# A minibinder against a MerR family regulator

A tryptophan sits on one of the target's helices, offering a broad ring for packing and an NH for hydrogen bonding. The target is a MerR family transcriptional regulator from Bacteroidales, possibly just one domain of it, and the binder is a helical protein of 63 residues.

Target sequence: MDKAIEKIRFSHATRKYKYPVFEGRELIDQKTLAKMAGVSRQTVARWEELGFISRSDIGLSGNKYFVIKEVVSQLERLKDVK

Starting binder: PSPLEELEEAAEGGDPQAAIEFFVKVAREWLSSEDRDSEEGIERLERAFSANARVLDEIAAQQ

Predicted starting complex, target first:
């Protein structure tokens, strides 16, 4: 019962992950990206430092976010590294 | 066994190109889905990302 109530109380944007949508793009912060990937925030920061992924220049309240669609494209680019 | 399941197995086995391809396919399907909050969709995305994360860590260690 409590699990069903909890699922109902969490909106689609906050059910498990918080990903606001801005201009049709799903945004994700570093903490959420790390949780989704099963790694530490430090690991995600290393990926950013190495250029595997980068945050969008979209600012929401002064914060910069990863755009999930852009992350997918950034990682697809790594497929071509020989 | 579907082609996606074969790709998943290769990704979990550590194949770098398979791990990236698996994540890309799963994530794009999720982005085009009308039910992005489904538990099944989220769990599938998590598995794909975790397999990709292990490969990314190995690539990072080689830098």

That tryptophan is the target's W47, and the binder's helix 3 runs past it. Helix 2 lies against target V72, L75 and E76, while the loop between these helices reaches target Y19 and E26.

All structures and effects on binding here come from prediction: presumably reasonable guesses, none of them measured. Each candidate is compared with the reference, the best design so far. Mutations always belong to the binder.

## Helix 3 and the loop before it

What happens with D37E and F49D together? Loop residue D37 touches target H12, and F49, on helix 3, rests on target L33, M36 and A37.

Result: The candidate is predicted to bind far worse, and the model cannot place it with confidence. Forcing a charge onto a hydrophobic patch is the likely problem, though D37E may contribute.

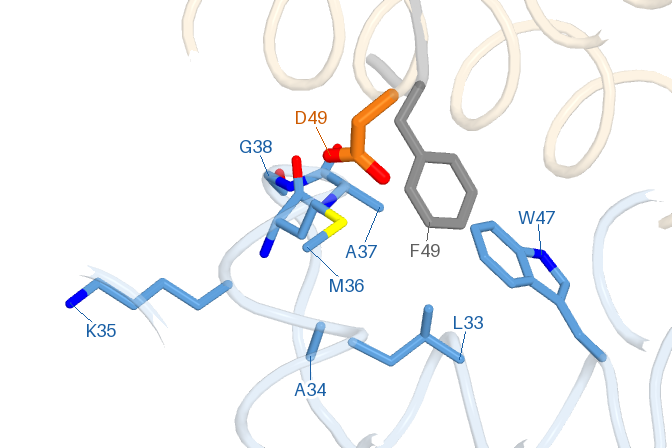
F49D, with the candidate laid onto the reference pose near target L33, M36, A37 and W47; in the close-ups, old side chains are gray, new ones orange and target residues blue. Here and below, any dashes link polar atoms that lie close in one sampled model; some don't hold up in repeat predictions, and the text doesn't count them.

What about R36K with D57N? In the loop, R36 forms a salt bridge with target E26 and a backbone hydrogen bond to target Y19. On helix 3, D57 hydrogen-bonds to W47.

Result: The modelled interaction gets stronger, and this candidate becomes the reference. K36 keeps the salt bridge and touches Y19 without the backbone bond, while N57 keeps the bond to W47. A neutral amide may be easier to bury beside the ring than a carboxylate, but neither mutation is tested alone.

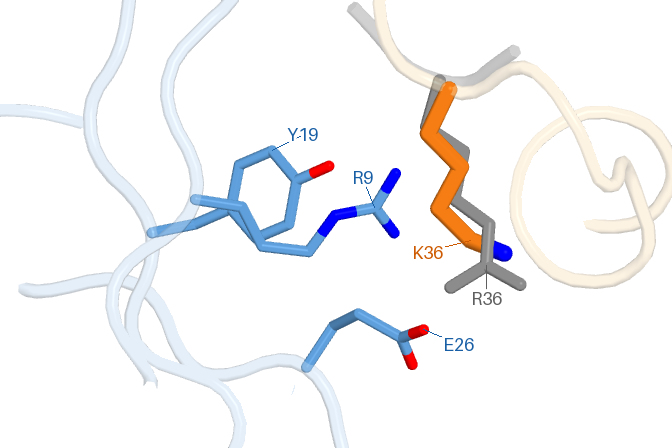
R36K beside target R9, Y19 and E26.

## Helix 2 and the target's C-terminal end

How does F23W fare on helix 2, where the phenyl ring lies against target V72 and L75?

Result: The mutation is predicted to diminish binding, so F23 stays. Tryptophan keeps those partners and reaches target V71 as well. Perhaps its bulk nudges the helices out of place; the contacts alone do not explain the loss.

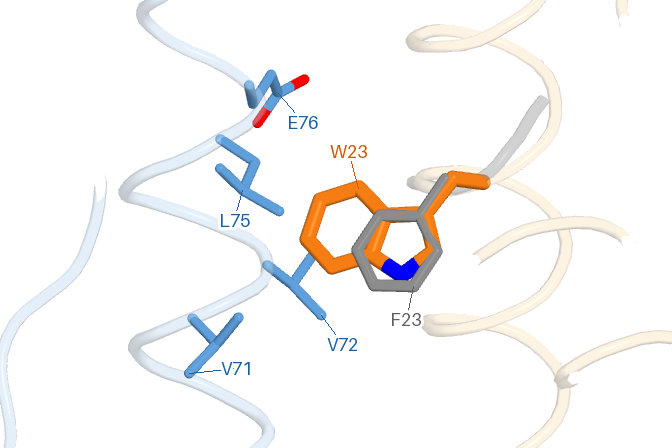
F23W among target V71, V72, L75 and E76.

What do P16N and Q17R do at the start of helix 2? P16 has no lasting contact with the target, and Q17 leans on target K79.

Result: The pair is predicted to boost binding and joins the reference. N16 stays clear of the target, whereas R17 hydrogen-bonds to the backbone of K79, despite lying near the positive target K82. The new bond may help, although replacing proline could also matter.

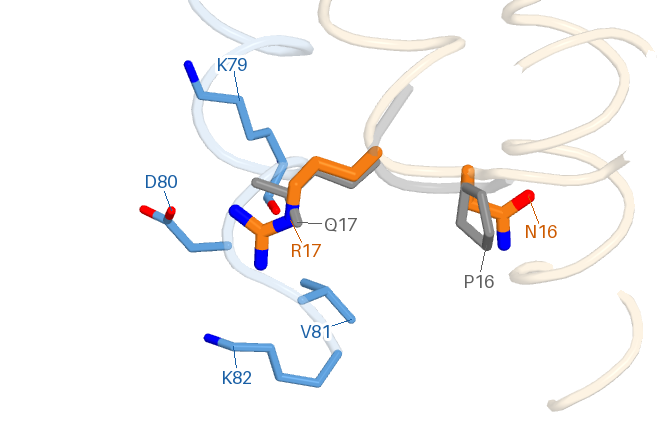
Q17R and P16N, with target K79, D80, V81 and K82.

Next, what of E21D, on helix 2, where the glutamate only grazes target K79?

Result: Predicted binding is about the same, and E21 is kept. Aspartate forms a salt bridge with K79, but an exposed ion pair competes with water and may be worth little.

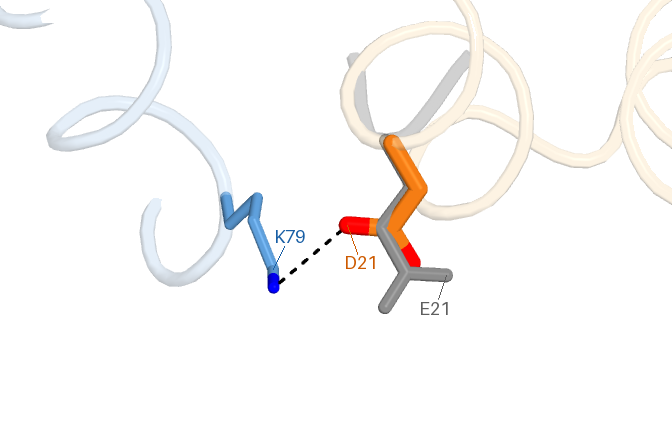
E21D next to target K79.

## Along helix 3

How does the interface respond to I42Y with E46D? I42 rests on target Y17. E46 forms a salt bridge with target K16, hydrogen-bonds to Y17, and lies against Y17 and target M36.

Result: The modelled interaction gets weaker, and both mutations are dropped. Y42 sits against target Y19 instead. D46 holds on to Y17 but loses K16 and M36, suggesting that it is too short, though the tyrosine may share the blame.

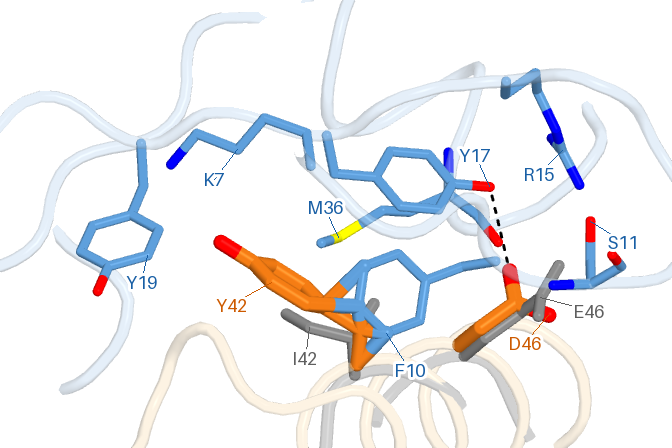
E46D and I42Y, with the reference binder laid onto the new pose near target K16's neighbours R15 and Y17, and Y19 and M36.

What does E39V do? This helix 3 glutamate has no persistent partner on the target.

Result: The modelled interaction is essentially unchanged, so the reference stands. Valine finds no partner either, which probably explains the indifference.

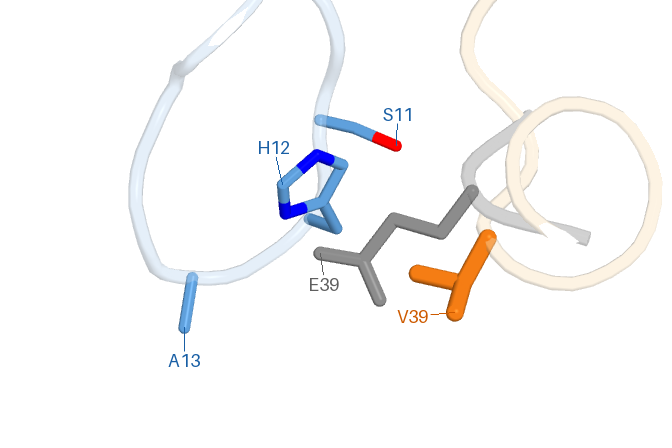
E39V near target S11, H12 and A13.

And A60M, near the end of helix 3, where alanine just brushes target L50 and F52?

Result: The candidate is predicted to bind about as well, and A60 remains. Methionine spreads over target R46, W47 and L50. The cost of ordering a flexible side chain at the rim may cancel the extra packing.

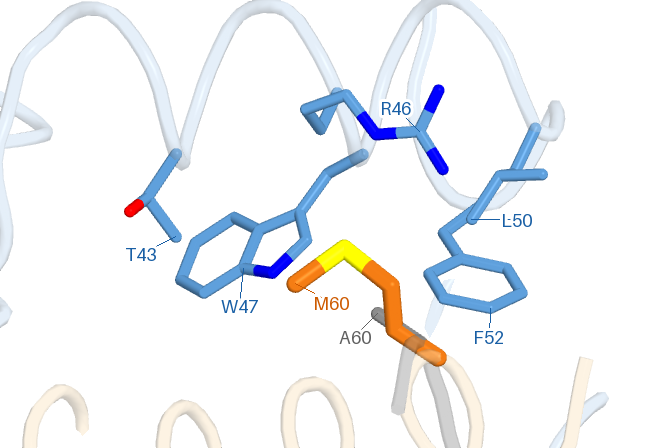
A60M among target T43, R46, W47, L50 and F52.

What follows from E46L alone? The glutamate makes polar bonds to target K16 and Y17, and also packs against Y17 and M36.

Result: Leucine is predicted to bind worse and is discarded. It preserves the packing but can form neither the salt bridge nor the hydrogen bond. This position seems to need its charged tip.

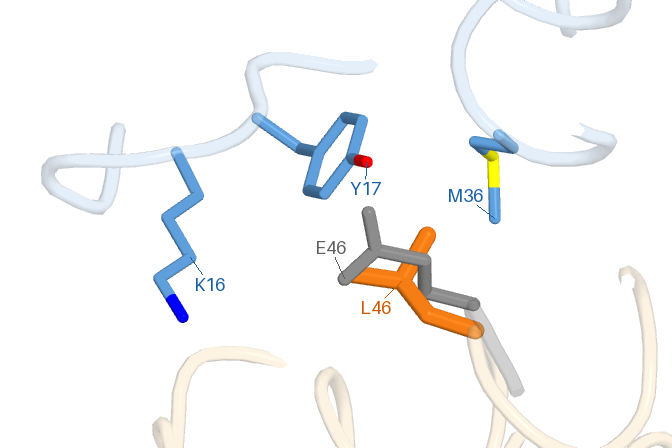
E46L facing target K16, Y17 and M36.

## The loop and the middle of helix 2

What comes of R28L with K36R? On helix 2, R28 touches target V72 and forms a salt bridge with target E76. In the loop, K36 pairs with target E26.

Result: Together they are predicted to diminish binding, and neither is kept. R36 still pairs with E26, while L28 retains V72 but loses E76. The missing salt bridge is a plausible cause, yet this also reverses R36K, part of an earlier predicted gain.

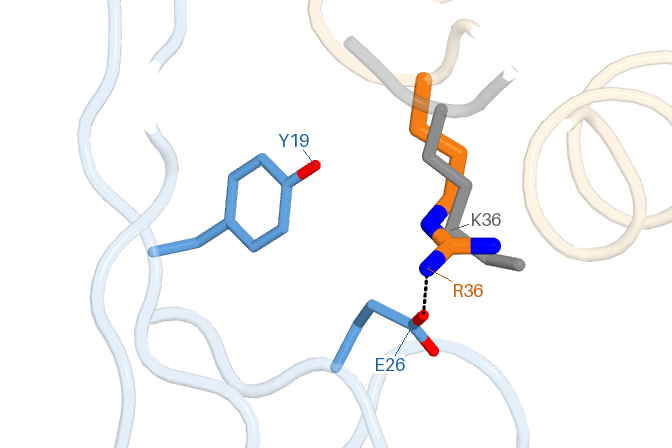
K36R beside target Y19 and E26.

How about D37Y in the loop? In the current reference, D37 hydrogen-bonds to target S11 and Y19 and touches target A13.

Result: Predicted binding hardly moves, so D37 stays. Tyrosine gives up the hydrogen bonds and settles against target Y19 and V21, apparently an even trade.

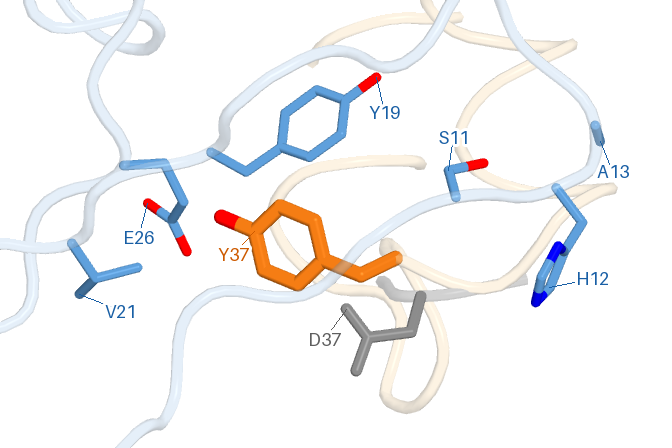
D37Y with target S11, H12, A13, Y19, V21 and E26.

What is the effect of V24A, where the helix 2 valine meets target V72 and E76?

Result: This candidate is predicted to bind better and becomes the reference. A24 touches only E76, but binder I20 now reaches E76 and binder A27 reaches V72. A smaller side chain may let the whole helix sit closer, and alanine also suits a helix better than valine does.

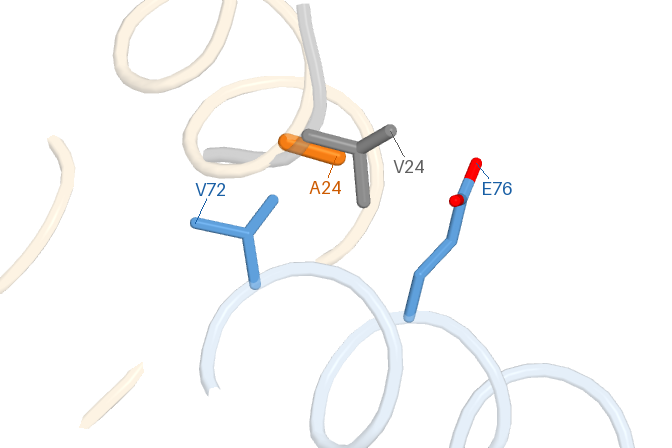
V24A opposite target V72 and E76.

## The packing faces of helices 2 and 3

What happens when L45W and A60K enter helix 3 together? L45 lies on target M36, and A60 on target F52.

Result: The modelled interaction gets much weaker, with no reliable placement of the binder, and the pair is rejected. Tryptophan may overcrowd M36, or lysine may be repelled by target R46. Since methionine is tolerated at position 60, length alone is an unlikely explanation there.

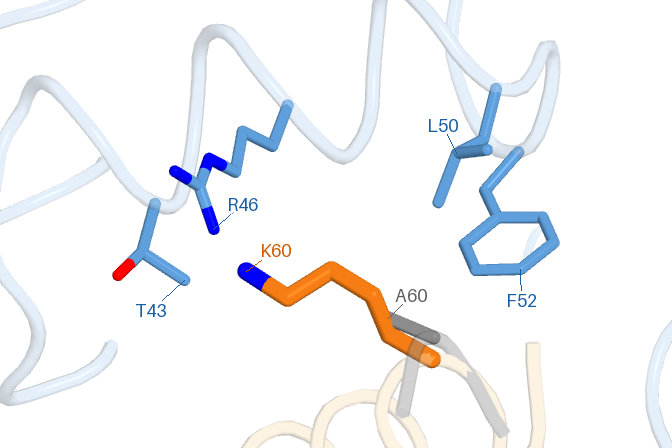
A60K near target T43, R46, L50 and F52.

What about E46P, replacing the helix 3 glutamate that bonds to target K16 and Y17?

Result: Proline is predicted to diminish binding greatly, and E46 remains. P46 touches Y17 and M36 but, like leucine, makes neither polar bond. It also lacks the backbone NH that a helix relies on, which probably explains the larger penalty.

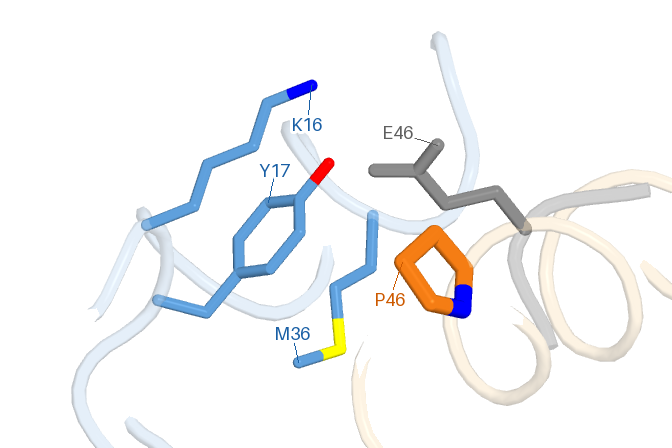
E46P facing target K16, Y17 and M36.

How do L31I and N57Q fare? L31, on helix 2, contacts target E26, I68 and K69, and N57 hydrogen-bonds to W47.

Result: The candidate is predicted to bind worse and is set aside. I31 keeps the same partners, while Q57 loses the hydrogen bond and only skims target V39, T43 and W47. Aspartate and asparagine both make that bond, so glutamine may be too long, though a cost from isoleucine cannot be excluded.

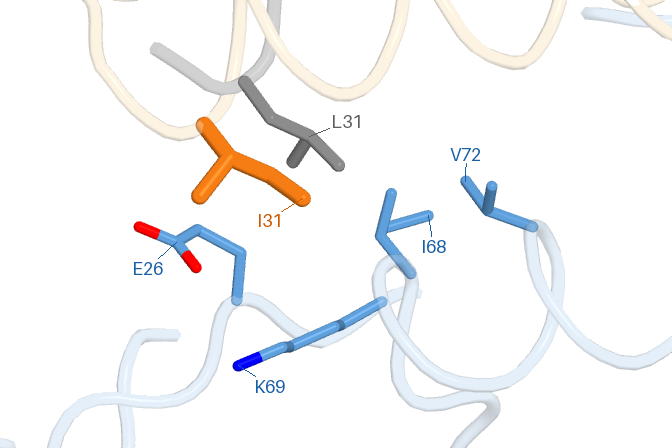
L31I among target E26, I68, K69 and V72.

## Where helix 1 meets helix 2

What does A18G do early in helix 2, where alanine makes no sustained contact with the target?

Result: The modelled interaction gets stronger, and G18 enters the reference. Glycine has no target partner either. Elsewhere, binder W30 gains target E26, I42 gains Y19 and E46 gains M36, while some other contacts fade. A subtle shift in the fold is possible, but the contacts give no clear reason.

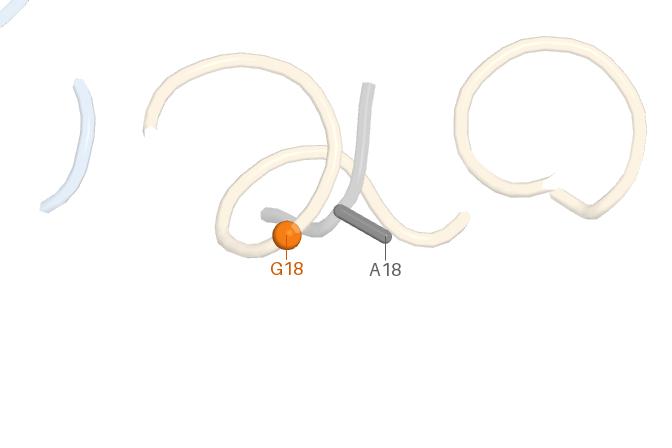
A18G, with no target residue near enough to draw.

And G13A, on helix 1, where glycine likewise has no regular target partner?

Result: Alanine is predicted to diminish binding, so G13 stays. A13 does not engage the target, and contacts around the distant loop rearrange. Glycine may allow a backbone shape needed at the end of helix 1, but that is only an inference.

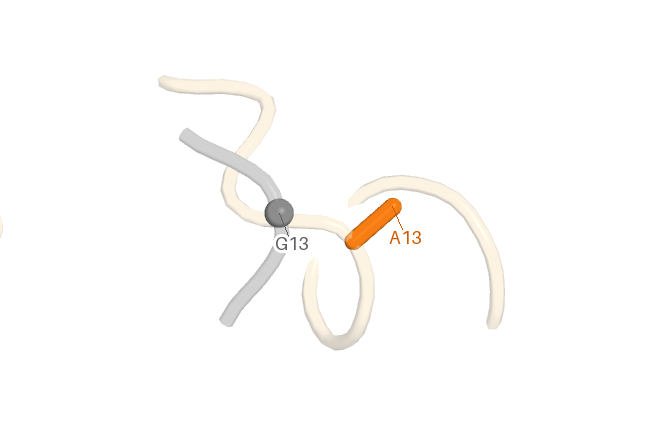
G13A, with no target residue within drawing range.

## The whole interface

The best design carries P16N, Q17R, A18G, V24A, R36K and D57N. It is predicted to bind far better than the starting binder, with a confidently modelled interface.

Final binder: PSPLEELEEAAEGGDNRGAIEFFAKVAREWLSSEDKDSEEGIERLERAFSANARVLNEIAAQQ

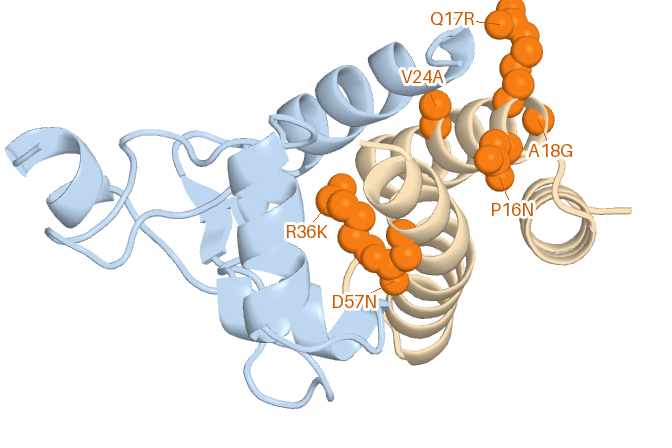
The final complex, with the target pale blue, the binder pale orange and the side chains that differ from the start shown as orange spheres.

What does this target want? The predictions favor a hydrophobic core: binder F49 on target L33, M36 and A37, L45 on M36, L56 on W47 and L75, and F23 on V72 and L75. Binder W30 and L31 extend it over target I68. Position 24 does better small, and position 23 prefers phenylalanine to tryptophan.

Around that core, the predictions favor polar side chains of the right reach. Binder E46, serving target K16 and Y17, is the clearest case. The evidence for N57 at W47, R17 at the K79 backbone, and K36 and R28 at E26 and E76 comes from paired mutations and is less certain. Glycine is favored at binder positions 13 and 18, away from the target.

Avoid proline or a purely hydrophobic side chain at 46, and be wary of charge at 49 or of combining bulk at 45 with lysine at 60. Extra contacts at the rim, as at 21 and 60, bring no predicted gain by themselves.